# Nanobody variants against a BON domain-containing protein

A leucine sits on a loop of a BON domain-containing protein from Streptosporangiales, offering a hydrophobic foothold beside a helix. This protein is the target, and the binder is a nanobody.

Target sequence: METPQYVAARIQRALAEDERTNELGIRVDVRGDQVFLRGQVSCEERRHGIEDVAREAAPGLTVHNEIRLLEVRAPGEEEHL

Starting nanobody: QVQLVESGGGMVQPGGSLRLSCAASGFTIIDYFMSWVRRAPGKGPEWVSTIYGKKEVTSYADSVKGRFTISRDNAKNTLYLQMNSLKPEDTALYYCARSEYGIYLGLMDHWGQGTQVTVSS

Co-folded model of the target and the binder:
């Protein structure tokens, strides 16, 4: 069995390389057979795409998607709905 | 033989800027996660920033977002860190590091010797 840190790194590499995500800002924590995805993204579609890539990279592990959507700011800021 | 050689450190006043360089040899930097990690006096290593792949996917520690920019010149096989709006808390020995597997400090397999950045009045 790979160590939790090695499993986390493998998932993070998949998120960085996959054309659906190209993402390096999501923290991956692995505890036993559980994977926790943490961070913030701009929209629900991106949040789910990251989960999909992580599940493909972590076969046989349970993925918990704890990624949050970016908080809406005052008018005139970049807002993502 | 893999080597990483940092340069560009020095003394600057708060609000100043520095550009660090890391010359890499023995491998092609585009194929690896390339990171800057810093160690302040009396503290453990703190990850600063990483760049990866053809698409230059980047990530930054919250403490440096908006002030530091990681980049590289693949033709020169050189990694850079542009540091703007420097603060005293940025004082540290700055290392260049390589990994096959992301931003985890324990999986970085080669480190340079570091370049000192000192920010003080």
């Amino acid at each position: 069995m790979e160590t939790p840190q090695y499993v986390a790194a493998r998932i993070q590499r998949a998120l960085a390389e996959d054309e659906r995500t190209n993402e390096l800002g999501i923290r991956v924590d692995v505890r036993g057979d559980q994977v926790f995805l943490r961070g913030q993204v701009s929209c629900e579609e991106r949040r789910h795409g990251i989960e999909d890539v992580a599940r493909e990279a972590a076969p046989g592990l349970t993925v918990h998607n704890e990624i949050r959507l970016l908080e809406v700011r005052a008018p005139g800021e970049e807002e993502h709905l | 033989q893999v080597q990483l050689v940092e340069s560009g450190g020095g003394m600057v006043q708060p609000g100043g800027s520095l550009r660090l360089s890391c010359a890499a040899s023995g491998f092609t930097i585009i194929d690896y996660f390339m990171s800057w990690v810093r160690r302040a006096p009396g503290k453990g290593p703190e990850w600063v920033s990483t760049i990866y792949g053809k698409k230059e996917v980047t990530s930054y520690a919250d403490s440096v977002k908006g002030r530091f920019t990681i980049s590289r010149d693949n033709a020169k096989n050189t990694l850079y860190l542009q540091m703007n709006s420097l603060k005293p808390e940025d004082t540290a020995l700055y290392y260049c590091a390589r990994s096959e597997y992301g931003i985890y400090l324990g999986l970085m397999d080669h480190w340079g010797q570091g370049t000192q950045v000192t920010v003080s009045s």

All structures and binding outcomes here are computed predictions, not laboratory measurements. Numbering is sequential along each chain, making that leucine target L24. Each variant mutates the incumbent, the best nanobody so far.

## 1. Y104→F

Q: In CDR3, Y104 lies against target Q5, A8, A9 and Q12 and hydrogen-bonds to the V28 backbone. What does Y104→F do?

A: The variant is expected to be a weaker binder, and it cannot be placed reliably. In this setting, the hydroxyl probably helps anchor the ring.

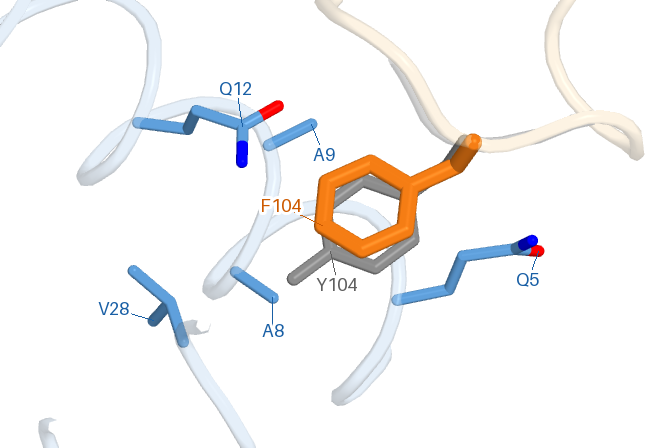
Y104→F is shown with the old side chain gray, the new one orange, and target Q5, A8, A9, Q12 and V28 blue. Throughout, dashed lines are the polar contacts of just the one model drawn; the discussion ignores those that don't recur across predictions.

## 2. S59→L/G106→S/L107→F

Q: CDR2's S59 touches target L24 and hydrogen-bonds to its backbone. In CDR3, G106 grazes target Q5, while L107 meets Q5 and Y6. How does S59→L/G106→S/L107→F fare?

A: A much weaker binder is expected, with no dependable pose. Leucine cannot make serine's hydrogen bond, though any of the mutations could be responsible.

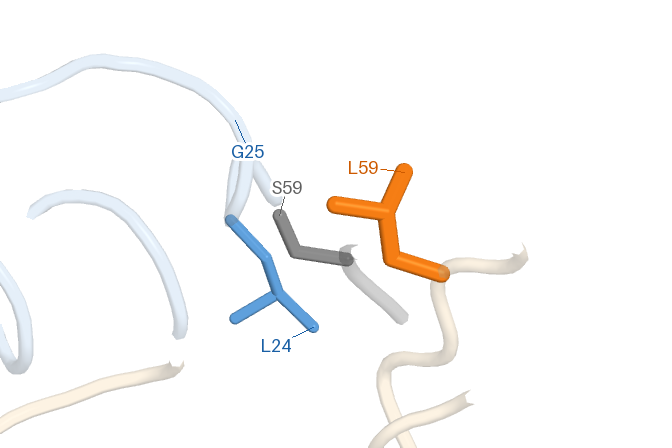
S59→L appears beside target L24 and G25.

## 3. T58→H

Q: T58 in CDR2 only brushes target L24. Does T58→H matter?

A: Yes, this variant is expected to be a stronger binder and becomes the incumbent. H58 makes equally faint contact, so the contacts do not explain the gain.

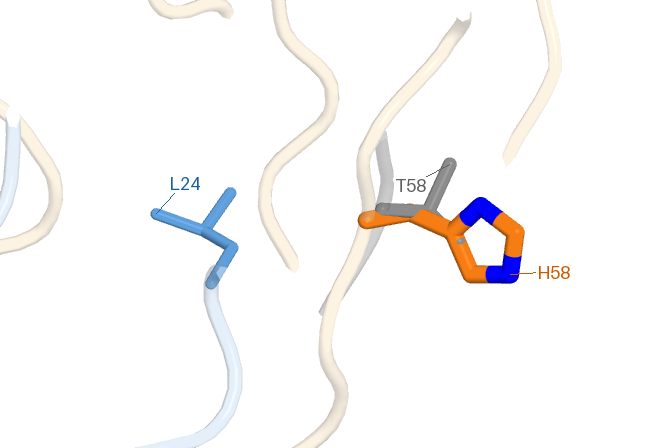
T58→H appears beside target L24.

## 4. V57→T/Y104→D/G106→P

Q: CDR2's V57 rests on target N22, E23 and L24, Y104 covers the target helix, and G106 skims target Q5. What follows from V57→T/Y104→D/G106→P?

A: The result is expected to be a much weaker binder, and its placement is uncertain. Lost hydrophobic surface or a loop stiffened by proline could contribute.

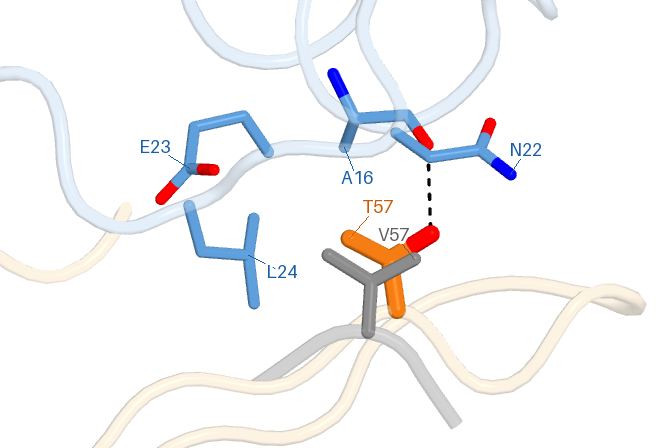
V57→T is drawn with target A16, N22, E23 and L24.

## 5. Y52→S/Y104→P/L107→R

Q: CDR2's Y52 touches and hydrogen-bonds to target E17, while Y104 and L107 sit around target Q5. How does Y52→S/Y104→P/L107→R compare?

A: It is expected to be a far weaker binder. No clear pose emerges, perhaps because two aromatic rings leave the interface together.

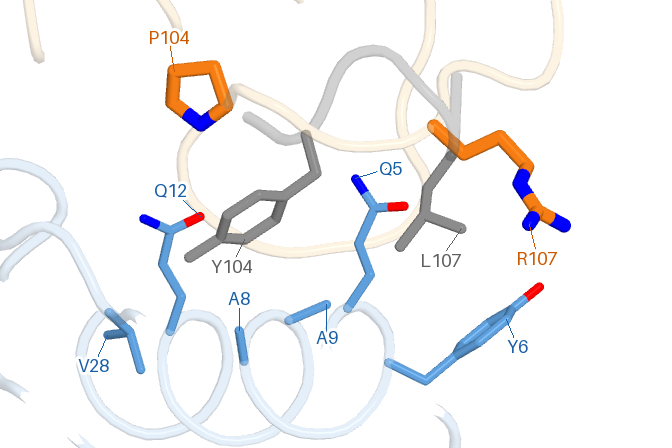
L107→R and Y104→P are laid onto the incumbent's pose near target Q5, Y6, A8, A9 and Q12.

## 6. Y52→F/Y104→F/G106→D

Q: Y52 hydrogen-bonds to target E17 and Y104 to the target's V28 backbone, while G106 hardly reaches target Q5. What happens with Y52→F/Y104→F/G106→D?

A: This variant is expected to be a much stronger binder, and all three mutations join H58 in the incumbent. The pose shifts. F52 lies against target R13, A16 and E17, F104 moves to target G25, I26 and R27, and D106 forms a salt bridge with that arginine.

Binder K55 and Y101 gain hydrogen bonds to the target backbone at E17 and Q5, respectively, while the bonds from K55 to target N22 and from E100 to target R13 disappear. Since Y104→F alone was unfavorable, phenylalanine probably suits the shifted pose, which the salt bridge may stabilize. No single mutation can take the credit.

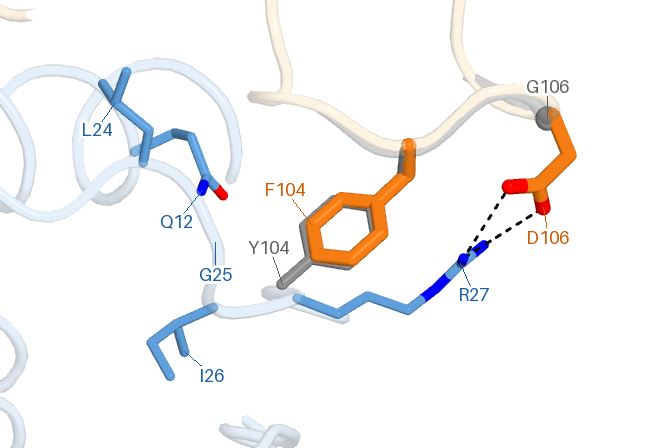
Y104→F and G106→D appear near target G25, I26 and R27, with the old binder laid onto the new pose.

## 7. H58→T/I103→P/L107→E

Q: H58 brushes target L24, CDR3's I103 covers target L24 and G25, and L107 now leans on target R27. What does H58→T/I103→P/L107→E bring?

A: A much weaker binder is expected. T58 stays peripheral, P103 meets target Q12 instead, and E107 finds no lasting partner despite a charge complementary to target R27. Lost hydrophobic packing may add to the cost of undoing T58→H.

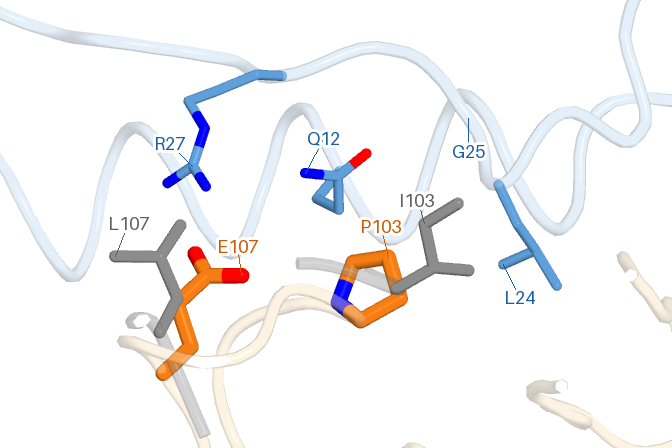
I103→P and L107→E are shown with target Q12, L24, G25 and R27.

## 8. K55→G/I103→G/L107→S

Q: CDR2's K55 forms a salt bridge with target E19 and bonds to the E17 backbone. I103 and L107 cover target L24, G25 and R27. How does K55→G/I103→G/L107→S fare?

A: It is expected to be a far weaker binder and lacks a reliable pose. Trimming these side chains probably sacrifices both charge pairing and packing.

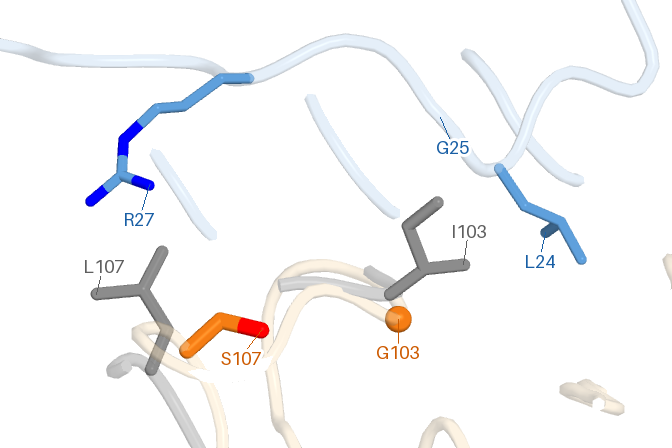
I103→G and L107→S are laid onto the incumbent's pose beside target L24, G25 and R27.

## 9. F33→Y

Q: F33 in CDR1 nestles among target Q12, R13, A16 and L24. What is the effect of F33→Y?

A: The added hydroxyl is expected to make a much weaker binder. Y33 keeps target L24 and hydrogen-bonds to the Q12 backbone, but no longer packs along the helix. Binder Y101 and L107 also lose contacts, suggesting that accommodating a polar group here disturbs the wider interface.

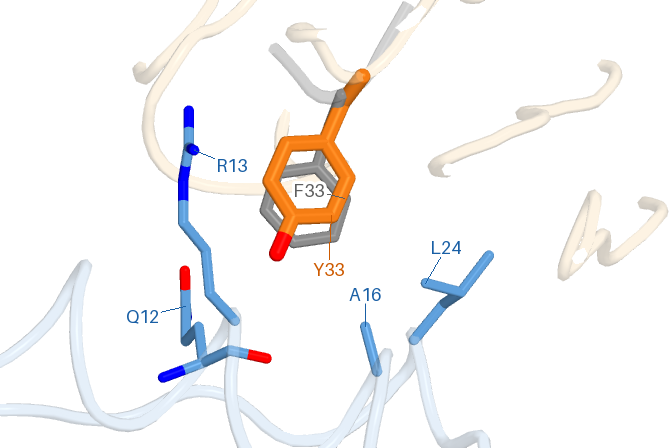
F33→Y appears among target Q12, R13, A16 and L24.

## 10. V57→Y/E100→Q/G102→Y

Q: V57 contacts target N22 and L24. In CDR3, E100 skims target A9, Q12 and R13, and G102 grazes target Q12 and L24. What comes of V57→Y/E100→Q/G102→Y?

A: The expectation is a much weaker binder, with no settled placement. The tyrosines may crowd the interface, although their effect cannot be separated from the lost charge.

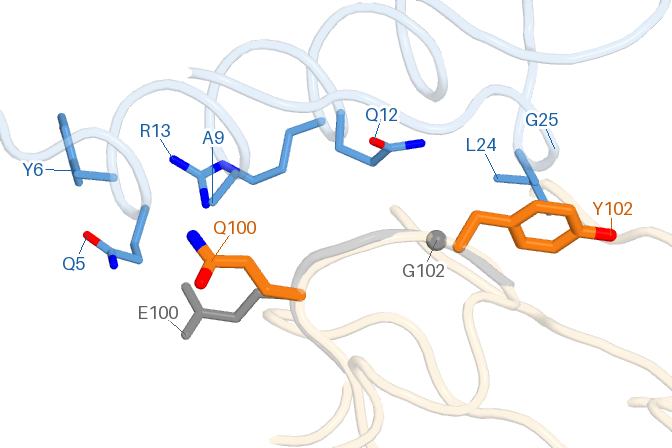
G102→Y and E100→Q are laid onto the incumbent's pose near target A9, Q12, R13 and L24.

## 11. L107→I

Q: L107 rests against target R27. Does L107→I, a swap between isomers, change anything?

A: It does: the variant is expected to be a much weaker binder. I107 makes no steady contact, and binder K55 and Y101 lose their hydrogen bonds to the target backbone. Branching nearer the main chain may spoil the fit against arginine.

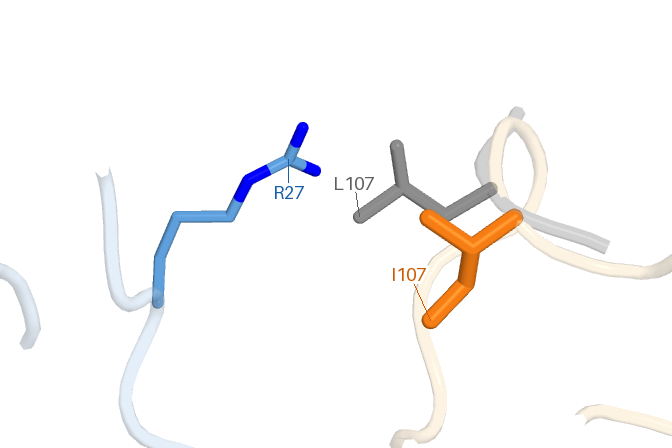
L107→I is drawn beside target R27.

## 12. G102→L

Q: G102 lightly touches target Q12 and L24. What does G102→L do?

A: A far weaker binder is expected, and no trustworthy pose results. There may be too little room for a side chain.

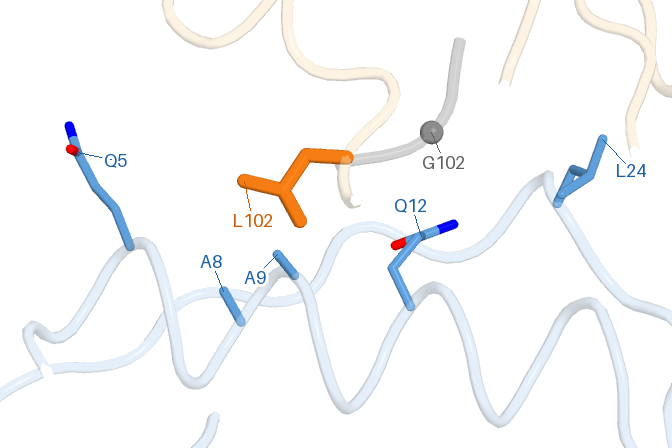
G102→L is shown with target Q5, A8, A9, Q12 and L24.

## 13. T50→S

Q: T50 in CDR2 sits against target L24. How does T50→S compare?

A: The variant is expected to be a weaker binder. S50 scarcely reaches the leucine, and binder F33 and Y101 lose some helix contacts. Threonine's methyl group probably helps fill the space around target L24.

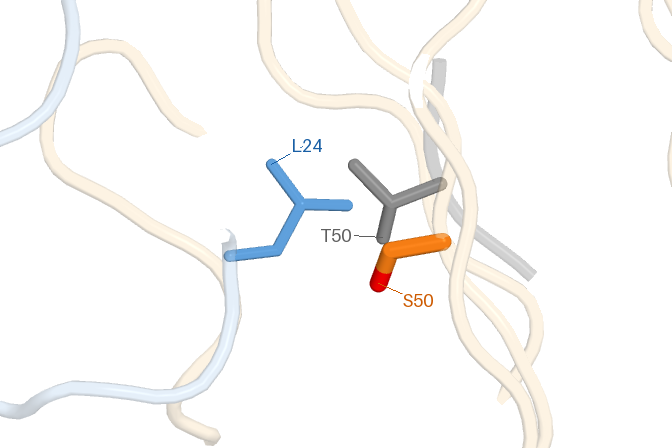
T50→S appears next to target L24.

## 14. F104→T

Q: F104 spans target G25, I26 and R27. What follows from F104→T?

A: This is expected to be a much weaker binder. The pose shifts, leaving T104 just grazing target Q5. Threonine seems too small to replace the ring's broad surface.

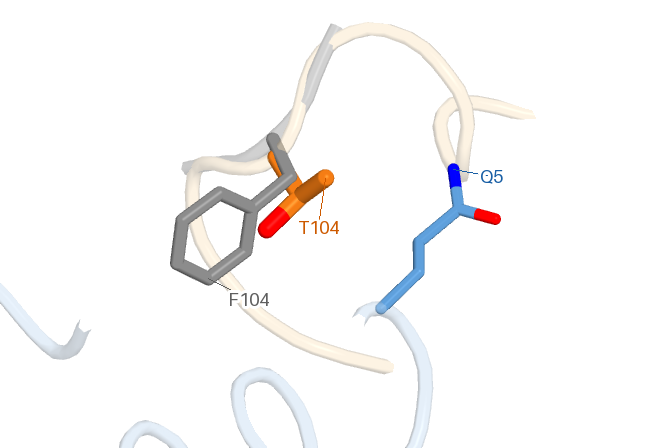
F104→T appears near target Q5, with the old binder laid onto the new pose.

## 15. F52→N/I103→T/D106→R

Q: F52 meets target R13, A16 and E17, I103 covers target L24 and G25, and D106 pairs with target R27. What does F52→N/I103→T/D106→R produce?

A: It is expected to produce a much weaker binder. In a shifted pose, N52 makes only glancing contacts, T103 touches target L24 and hydrogen-bonds to Q12, and R106 lies against target Q5. The new hydrogen bonds apparently cannot repay the lost ring and salt bridge.

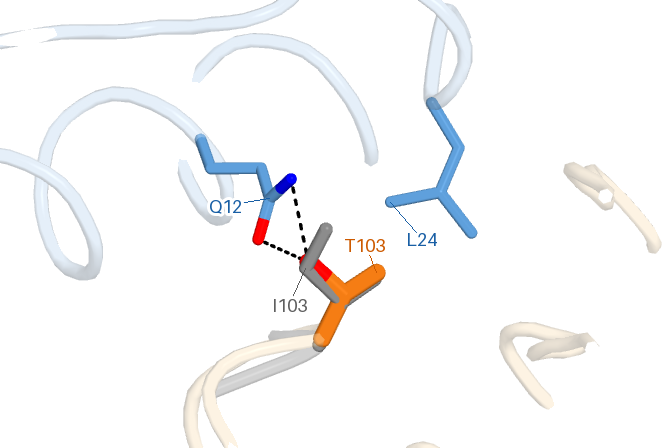
I103→T appears near target Q12 and L24, with the old binder laid onto the new pose.

## 16. F104→V

Q: F104→V keeps a hydrophobic residue at the position covering target G25, I26 and R27. How does it fare?

A: A much weaker binder is expected. The pose moves, and V104 only brushes target Q5, A9 and Q12. Together with F104→T, this suggests that the position needs size and shape as well as hydrophobicity.

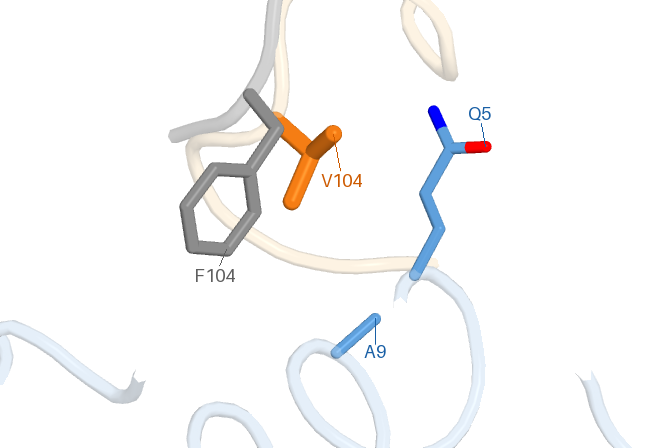
F104→V appears near target Q5, A9, with the old binder laid onto the new pose.

## 17. G102→V

Q: G102 makes slight contact with target Q12 and L24. What happens with G102→V?

A: The variant is expected to be a much weaker binder and cannot be positioned with confidence. As with leucine, the side chain may not fit, or the loop may need glycine's backbone freedom.

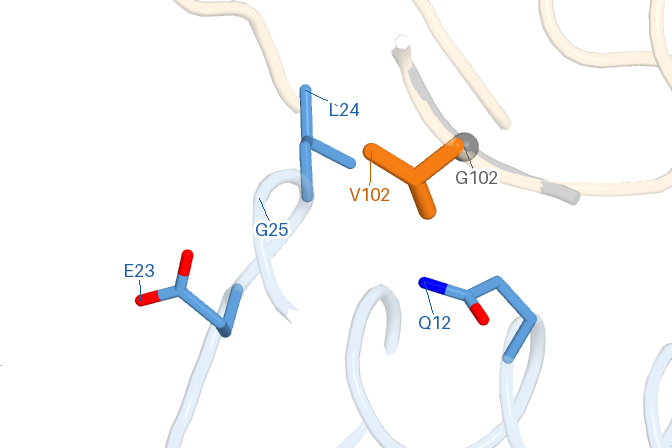
G102→V is laid onto the incumbent's pose near target Q12, E23, L24 and G25.

## The best design and what this target wants

Variant 6 is the best overall, carrying Y52→F/T58→H/Y104→F/G106→D. It is expected to be a much stronger binder than the start, and its interface is predicted with confidence.

Final nanobody: QVQLVESGGGMVQPGGSLRLSCAASGFTIIDYFMSWVRRAPGKGPEWVSTIFGKKEVHSYADSVKGRFTISRDNAKNTLYLQMNSLKPEDTALYYCARSEYGIFLDLMDHWGQGTQVTVSS

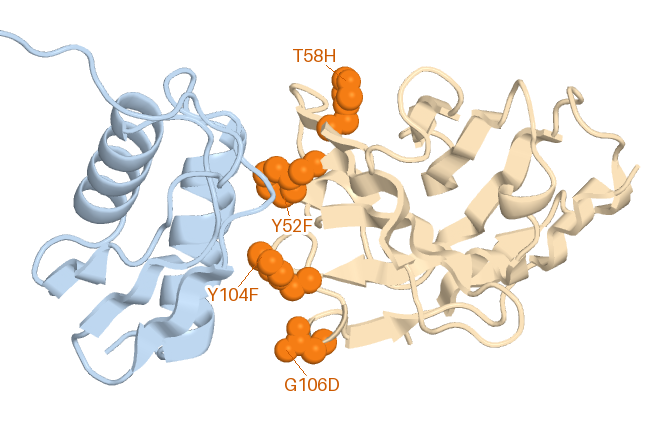
The final complex shows the target in pale blue and the binder in pale orange, with side chains that differ from the start as orange spheres.

The predictions favor surrounding target L24 with nonpolar surface from binder F33, T50, V57 and I103, and lining the target helix with the rings of F33, F52 and Y101. Around target R27, they favor a combination of F104's ring, D106's negative charge and leucine at 107. Binder K55 supplies a positive charge for target E19, and histidine is preferred to threonine at 58 for reasons that remain unclear.

The predictions disfavor replacing binder G102 with bulky residues, shrinking F104, or stripping hydrophobic and charged contacts together. Even the conservative F33→Y, T50→S and L107→I are expected to give weaker binders. Each side chain is best judged with its neighbors and its pose, since F104 is unfavorable alone in the starting nanobody yet belongs to the best design.